A glutamate is the most distinctive residue of this site on bacterial holo-[acyl-carrier-protein] synthase, a negative charge on a helical surface rich in phenylalanine. The binder is a nanobody, numbered sequentially along its chain rather than by an antibody scheme.

Target sequence: MLGCDIIEIERIEKSILKFGDNFLKHILSDNEIVLYNKRGKKAEFAAGRFAAKEAVSKALGTGIGIDYRFTDIEILPNEHGKPYVYLKSQKKENIEISISHSRMNAVAVCIIKEAE

Starting nanobody: QVQLQESGGGLVQAGGSLRLSCTVSGRIFSNSVTGWFRQAAGKGREFVAAMGWGTDFSYHTDSVKGRFTISKDSAKNTMYLQMNSLKPEDTAVYYCAHPKKLVYLPDESDYTNWGQGTQVTVSS

Here is the predicted structure of the unmutated complex.
Amino acid sequence: MLGCDIIEIERIEKSILKFGDNFLKHILSDNEIVLYNKRGKKAEFAAGRFAAKEAVSKALGTGIGIDYRFTDIEILPNEHGKPYVYLKSQKKENIEISISHSRMNAVAVCIIKEAE
Amino acid sequence: QVQLQESGGGLVQAGGSLRLSCTVSGRIFSNSVTGWFRQAAGKGREFVAAMGWGTDFSYHTDSVKGRFTISKDSAKNTMYLQMNSLKPEDTAVYYCAHPKKLVYLPDESDYTNWGQGTQVTVSS
């Protein structure tokens, strides 16, 4: 099962500027906010996570916004930088995610493999 | 294509309450927002509140903070506006709207799909 999403980084940046931490804490989990701060509080990081969580939602194919809020979906790297997806704190090794960005856009692709 | 239908408007005395509903049909993305605007006679549309579908983030304009609460039922694709402590200046046609794929911006120009509106009249 496949999901993909793209978002303009500027739109995320404008939301961060207008709403601050109140916006961020509804998009990023506590663990992801730690990473966001550690990596310099860059709008492209938040935009990448926003795109990735939408891609996961699309790949799951379960009604729009019904089963998972964005904070229920965590994308955290291992010690080697490989991203892993967690759904409601449960690691999902059958869900693979790739995030890329240009200067202006963040894009994410999600693949859900057969359950192991 | 997203279609929007408001309901719940009517006549109410000052200090009273109304609950507006906006049922959204068609394709809704979890990274999208649905917002409420209002238009008093002879005035432009004014942003009231908005809420995300994939997040619980919401924003209310200052004049309604503490009196109006936006909420949602994602299973019914319905956004609600609970209006308490209504004042005569809240009298307007209330519209729900869905944006060009934007994140939580209150600007009218970012919204492309609009309902037909529901009249709210607050008598003193």

Nothing here is measured: all structures and effects on binding are computed predictions. At the start, the binder's CDR1 meets that glutamate, target Glu54, through Ser30 and Asn31. CDR2 lays Phe57 against target Phe19, Asn22, Phe23 and His26, while CDR3 pairs Lys101 with target Asp5. Each trial makes one or more swaps in the template, the best design so far, and is compared with it.

## Trial 1: CDR1 and CDR3

N31M+L102Y+Y104E weakens predicted binding. In the template, binder Asn31 touches target Phe50, Glu54 and Phe70, Leu102 rests on target Arg11, and Tyr104 on target Phe23. The variant cannot be placed reliably, so its contacts are unknown and no single swap can be blamed.

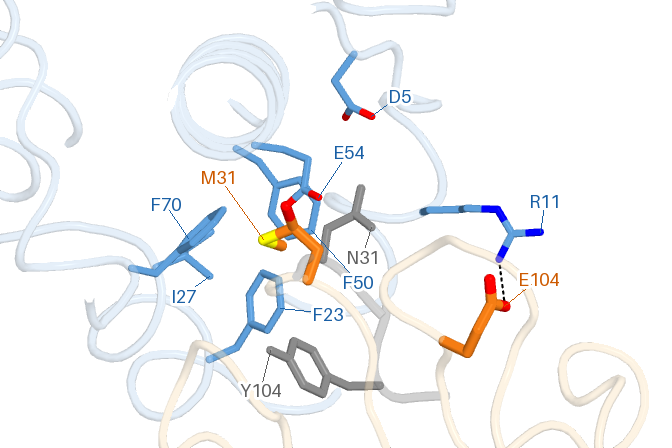
N31M and Y104E near target Phe23, Phe50 and Glu54, with old side chains gray, new ones orange and target residues blue. Each close-up shows one of several predicted models, with close polar atoms joined by dashes; the text goes by what most predictions agree on, which may be fewer bonds.

## Trial 2: Positions 30, 102 and 103

S30I+L102F+V103Y gives a predicted gain and becomes the template. In a shifted pose, binder position 30 trades a hydrogen bond to target Glu54 for packing on loop residues Asp67 and Arg69. Binder Phe102 leaves target Arg11 and bonds to Glu54 through its backbone. Binder Tyr103 keeps target Phe50, adds Ile7 and hydrogen-bonds to Arg11. Larger side chains may fill this partly nonpolar surface better, though their contributions cannot be separated.

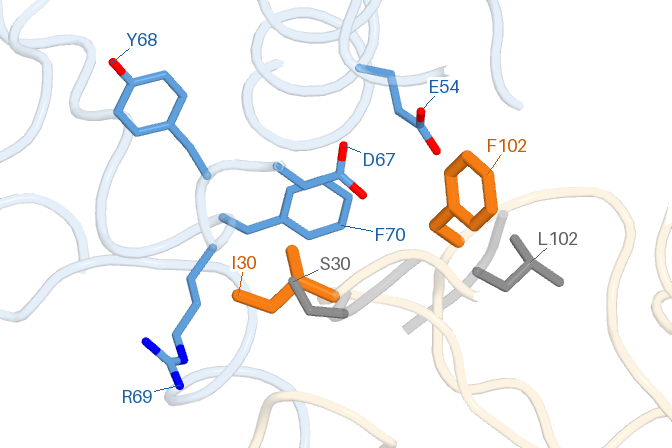
S30I and L102F near target Glu54, Asp67 and Arg69, with the old binder laid onto the new pose.

## Trial 3: Position 31

N31R leaves predicted binding about the same, and the template stays. Binder Asn31 hydrogen-bonds to the backbone of target Tyr68 and Phe70. Arginine reaches further, forming a salt bridge with target Glu54 and bonds to Ser57 and the Gly65 and Tyr68 backbone. However, the pose moves and CDR2 loses hydrogen bonds to target Asn22 and His26, which may cancel the benefit.

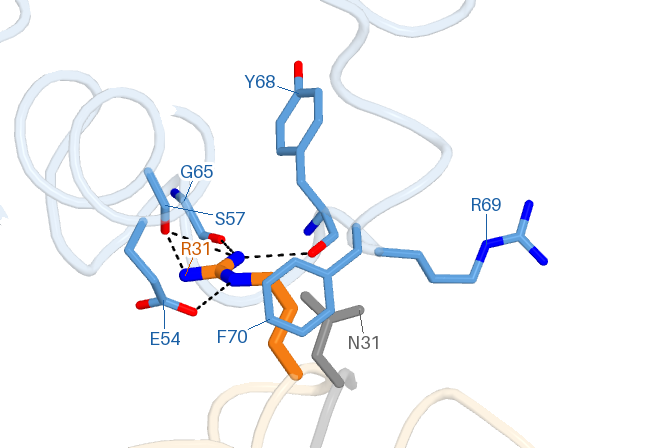
N31R among target Glu54, Ser57, Gly65 and Tyr68.

## Trial 4: Positions 31 and 54

N31Y+G54W brings a large predicted loss. In the template, Asn31 bonds to the target's loop backbone and the Gly54 backbone bonds to target Arg69. Bulky rings may not fit so close an approach, but the variant has no dependable pose to confirm this.

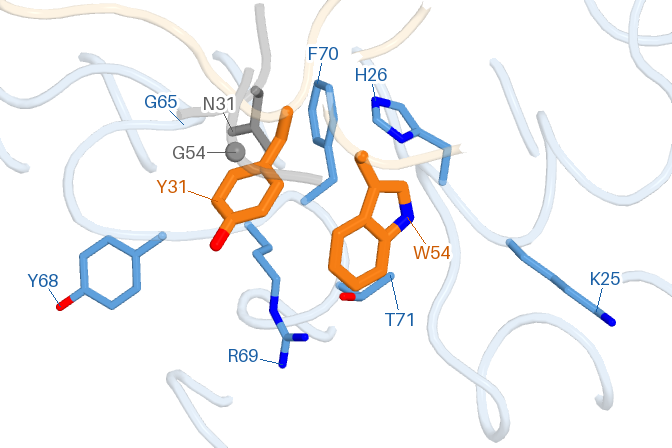
N31Y and G54W beside target His26, Tyr68, Arg69 and Phe70.

## Trial 5: Positions 31 and 101

With N31T+K101N, predicted binding is essentially unchanged, and neither swap is kept. Binder position 101 gives up its salt bridge to target Asp5 and its bond to the Ile6 backbone. As the binder resettles, Thr31 bonds to target Glu54 and touches Phe50 and Phe70, while its CDR1 neighbors reach target Lys53, Ser57 and Lys58. These additions plausibly offset the missing lysine.

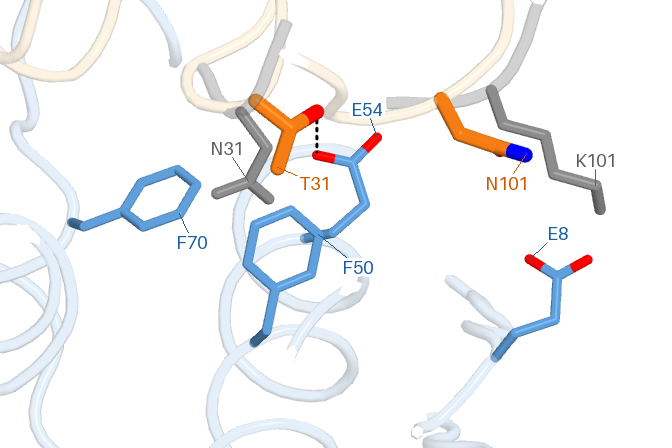
N31T and K101N near target Phe50, Glu54 and Phe70, with the old binder laid onto the new pose.

## Trial 6: Position 30

I30Q makes predicted binding much weaker. Binder Ile30 lies against target Asp67 and Arg69, whereas the glutamine variant's placement is uncertain. Although those neighbors are charged, a branched hydrocarbon probably suits their nonpolar portions better than a flexible amide does.

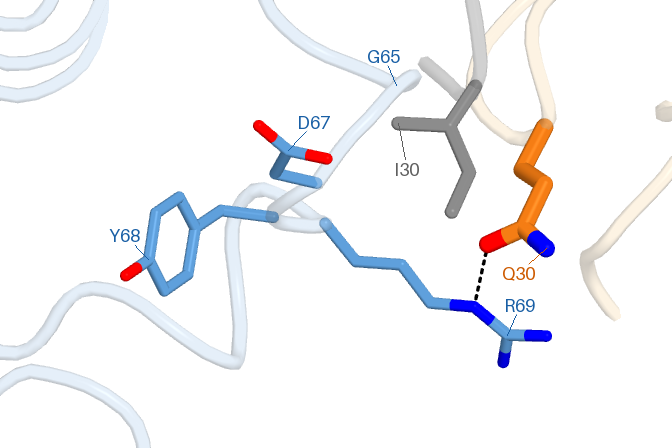
I30Q beside target Asp67, Tyr68 and Arg69.

## Trial 7: Position 29

F29Y strengthens predicted binding and is carried forward. The old ring grazes target Asp67, and the new one only brushes Thr62 and Ile64. Elsewhere, binder Tyr103 gains target Ile12 while binder Tyr104 loses target Phe23. A hydroxyl may suit a partly exposed position, but the contacts do not clearly explain the gain.

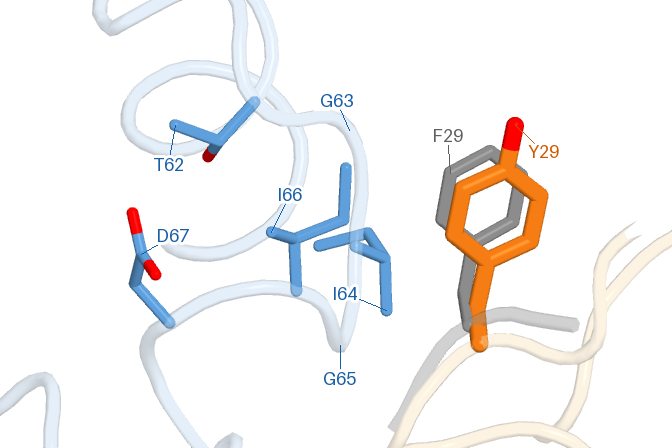
F29Y along the target loop containing Thr62, Ile64 and Asp67.

## Trial 8: Position 110

After D110W, predicted binding is far weaker. Binder Asp110 in CDR3 forms a salt bridge with target Arg11; tryptophan instead leans on Arg11 and Ile7, and binder Tyr103 loses its own hold on target Ile7. The ring seems to sacrifice a charge pair while competing for surface already covered.

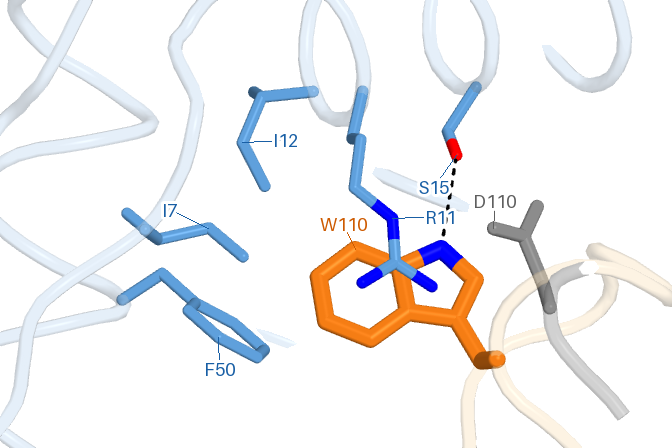
D110W near target Ile7, Arg11 and Phe50.

## Trial 9: Positions 33 and 55

V33A+T55S yields a predicted gain, and both swaps join the template. Binder position 33 has no lasting target contact before or after, while Ser55 in CDR2 keeps target His26 and releases Arg69. Binder Tyr29 now hydrogen-bonds to target Glu54 and Ser57, and binder Arg27 to the target Thr62 backbone, although some other contacts lapse. The smaller side chains may help indirectly by letting CDR1 settle.

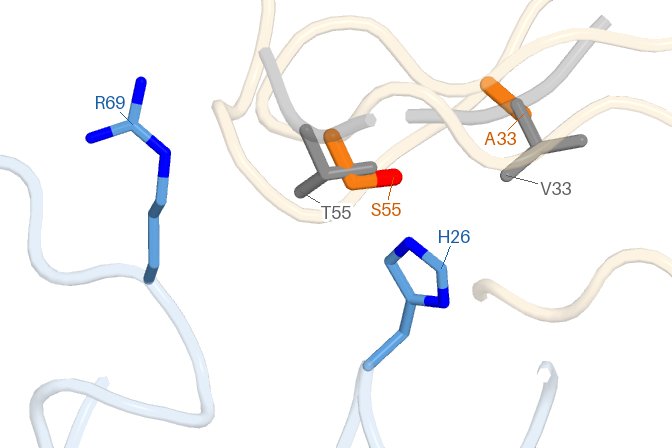
T55S and V33A with target His26 and Arg69.

## Trial 10: Positions 52 and 101

G52S+K101Y results in a predicted loss. Binder position 52 stays clear of the target in either form. Binder Tyr101 merely skims target Asp5, without the lysine's salt bridge or its bond to the target Ile6 backbone, and the pose shifts. The tyrosine is the likelier cause, though this trial does not isolate it.

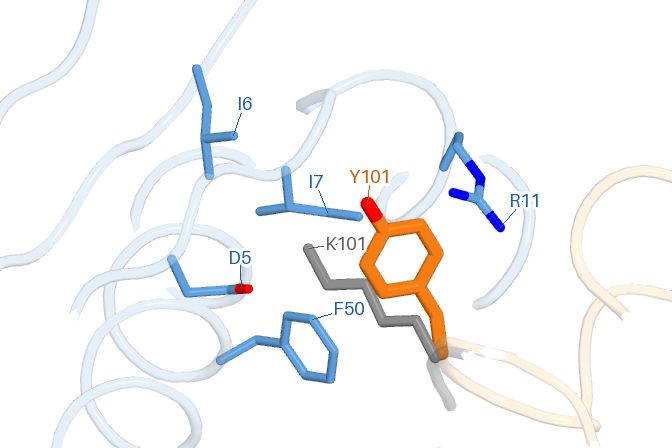
K101Y near target Asp5, Ile6 and Phe50.

## Trial 11: Positions 27, 103 and 110

R27T+Y103W+D110W sharply weakens predicted binding. Binder Thr27 lacks the arginine's bond to target Thr62, and position 103 moves from a faint touch on target Phe23 to packing on His26. Binder Trp110 covers target Ile7, Arg11 and Phe50 but cannot form the salt bridge. In the altered pose binder Tyr29 also loses its hydrogen bonds, so added nonpolar contact apparently fails to repay the polar losses.

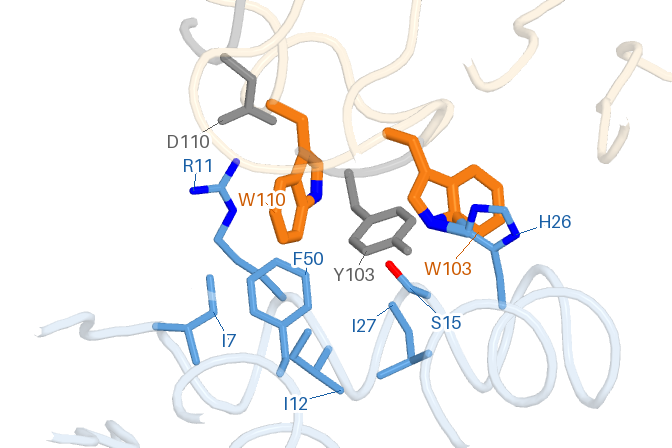
Y103W and D110W among target Ile7, Arg11, His26 and Phe50.

## Trial 12: Position 101

K101Y alone makes predicted binding weaker. The ring settles on target Phe50, abandoning the lysine's links to target Asp5 and Ile6, and CDR1 loses contacts with target Thr62 and Ser57. Since asparagine is tolerated here alongside N31T, the cost may reflect the ring's bulk as well as the lost charge.

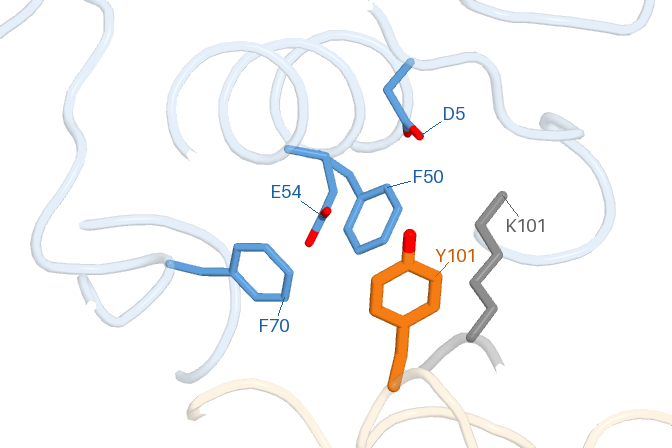
K101Y near target Asp5 and Phe50, with the old binder laid onto the new pose.

## Trial 13: Positions 101 and 104

For K101Y+Y104F, the predicted loss is large. Binder Tyr101 replaces the salt bridge with glancing contacts to target Asp5, Glu54 and Lys58, and binder Tyr29 loses its bonds to target Glu54 and Ser57. Neither ring at binder position 104 engages the target steadily, so direct contacts there do not explain the deeper loss.

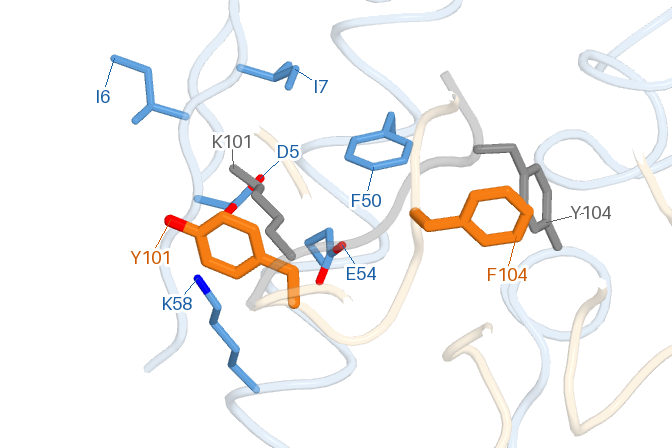
K101Y and Y104F with target Asp5, Glu54 and Lys58.

## Trial 14: Position 57

F57L lowers predicted binding strength. Binder Phe57 spans target Phe19, Asn22 and His26, whereas leucine, in a shifted pose, meets Lys25 and His26. A broad, flat ring probably fits this aromatic helix face better than a shorter aliphatic group.

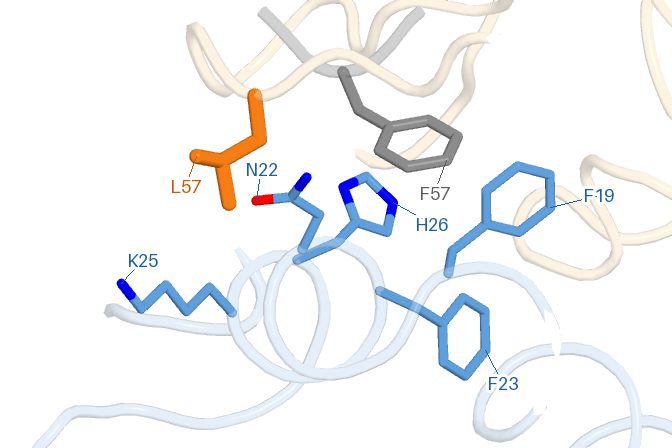
F57L against target Phe19, Asn22, Lys25 and His26.

## Trial 15: Position 99

P99R produces a predicted gain and enters the template. Neither residue at this CDR3 position holds a stable target contact. The binder repositions, bringing its Arg27 to the target Gly61 backbone, Ile30 to target Phe70 and Asn31 to target Glu54, at the cost of binder Tyr29's hydrogen bonds. Removing proline's backbone constraint may allow a better overall fit.

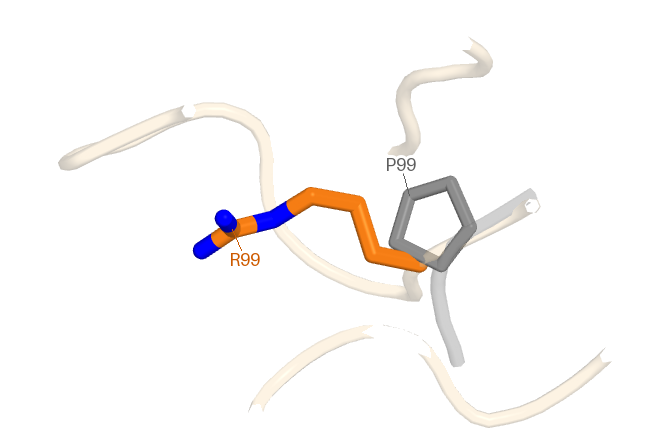
P99R, with no target residue close enough to be drawn.

## Trial 16: Positions 100 and 105

With K100R+L105A, predicted binding is stronger, and both swaps are kept. Binder Arg100 brushes target Glu54, as the lysine does, and also Lys58. Binder Ala105 just reaches target Arg11, where leucine has no steady contact. Binder Tyr104 moves from target Lys14 to Ser15, while binder Asp107 loses a salt bridge to target Arg11. These mixed changes offer no clear explanation.

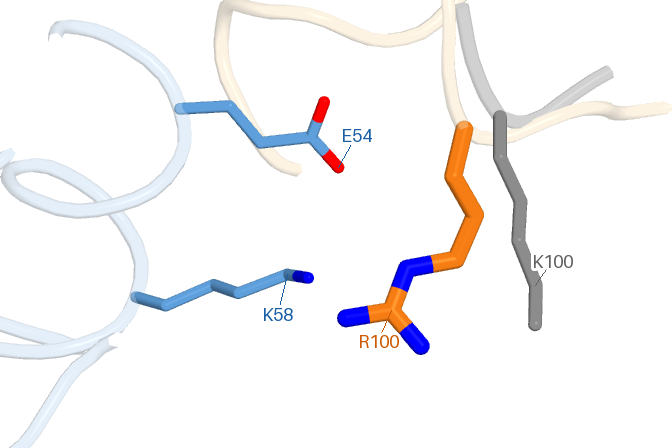
K100R beside target Glu54 and Lys58.

## Trial 17: Positions 102 and 103

F102P+Y103W causes a steep predicted loss. Binder Phe102 nestles among target His26, Ile27, Phe50 and Phe70, of which proline retains only Phe50. Binder Trp103 keeps the tyrosine's partners. That points to lost packing or backbone strain at position 102, although a poor tryptophan fit cannot be excluded.

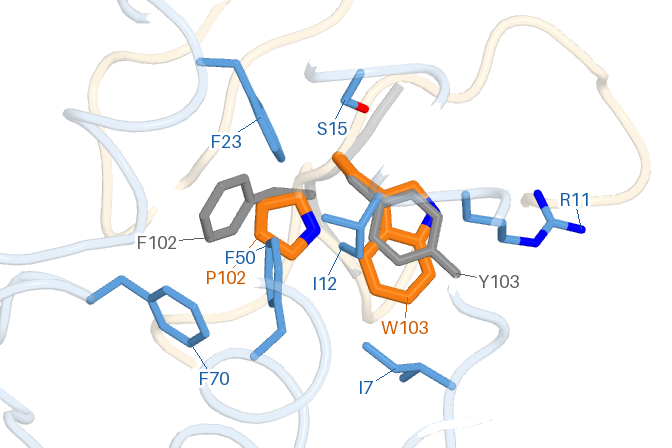
Y103W and F102P among target Ile7, Phe23, Phe50 and Phe70.

## Trial 18: Positions 57, 59 and 99

F57S+Y59I+R99F leaves predicted binding much weaker. Binder Ser57 keeps target His26 but loses Phe19 and Phe23, while binder Ile59 still touches target Phe19. Binder Phe99 removes a positive charge near target Arg11 and makes no lasting contact. The missing ring at position 57 is a plausible cause, consistent with F57L.

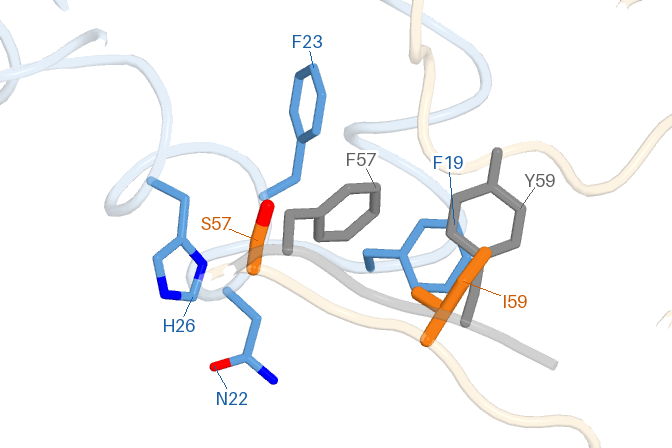
F57S and Y59I beside target Phe19, Phe23 and His26.

## Trial 19: Positions 56 and 102

D56L+F102M makes little difference to predicted binding, so the template stands. Binder Leu56 forfeits the salt bridge to target Arg69 and only grazes His26, and binder Met102 retains just target Phe70. Binder Arg100 takes over from Lys101 in pairing with target Glu54, and binder Arg99 no longer sits close to target Arg11. Reduced repulsion may compensate, but the contacts do not fully account for the tie.

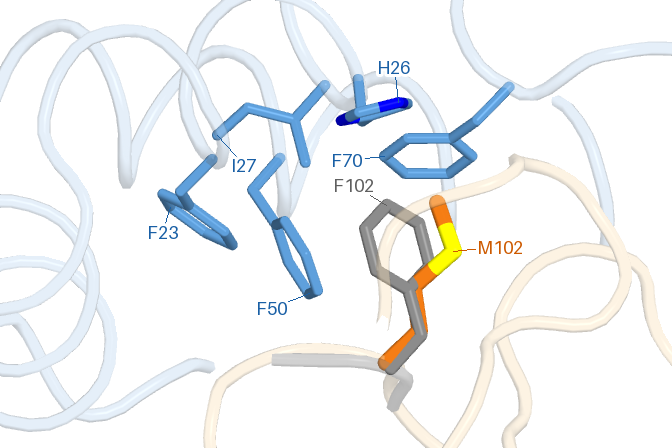
F102M among target His26, Ile27, Phe50 and Phe70.

## The best design

The best design comes from trial 16 and carries F29Y+S30I+V33A+T55S+P99R+K100R+L102F+V103Y+L105A. Its predicted binding is far stronger than that of the start, and its interface is modelled with confidence.

Final nanobody: QVQLQESGGGLVQAGGSLRLSCTVSGRIYINSATGWFRQAAGKGREFVAAMGWGSDFSYHTDSVKGRFTISKDSAKNTMYLQMNSLKPEDTAVYYCAHRRKFYYAPDESDYTNWGQGTQVTVSS

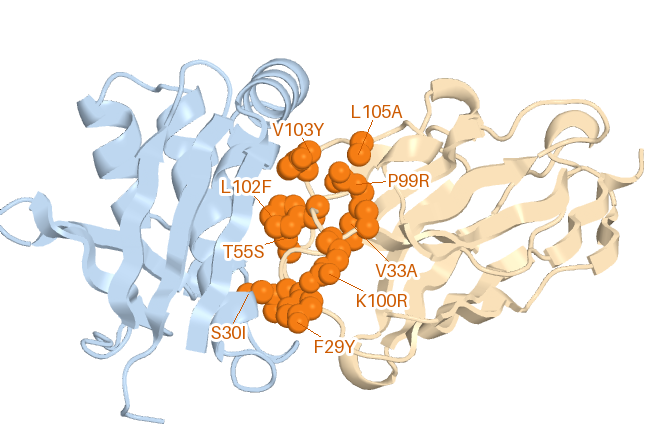
The final complex, with the target pale blue, the binder pale orange and side chains that differ from the start as orange spheres.

## What the target wants

The predictions favor aromatic rings over the target's helices: binder Phe57 on target Phe19, Phe23 and His26, binder Phe102 on target His26, Ile27, Phe50 and Phe70, and binder Tyr103 on target Ile7, Arg11, Ile12, Phe23 and Phe50. In CDR1 they favor tyrosine at 29 and hydrophobic Ile30 against the target loop around Tyr68 and Phe70.

Complementary charges border this core. Binder Asp110 pairs with target Arg11, binder Lys101 with target Asp5 and Glu54, and binder Asp56 with target Arg69. There is some latitude, since K101N, D56L and F102M each appear in a neutral combination, and position 31 accepts polar asparagine, arginine or, with K101N, threonine. Swaps with little direct contact, such as P99R, can also bring predicted gains.

The predictions argue against glutamine at 30, losing the ring at 57, tyrosine at 101 and tryptophan at 110. They also disfavor bulky rings at 31 and 54 together, and proline at 102 combined with tryptophan at 103.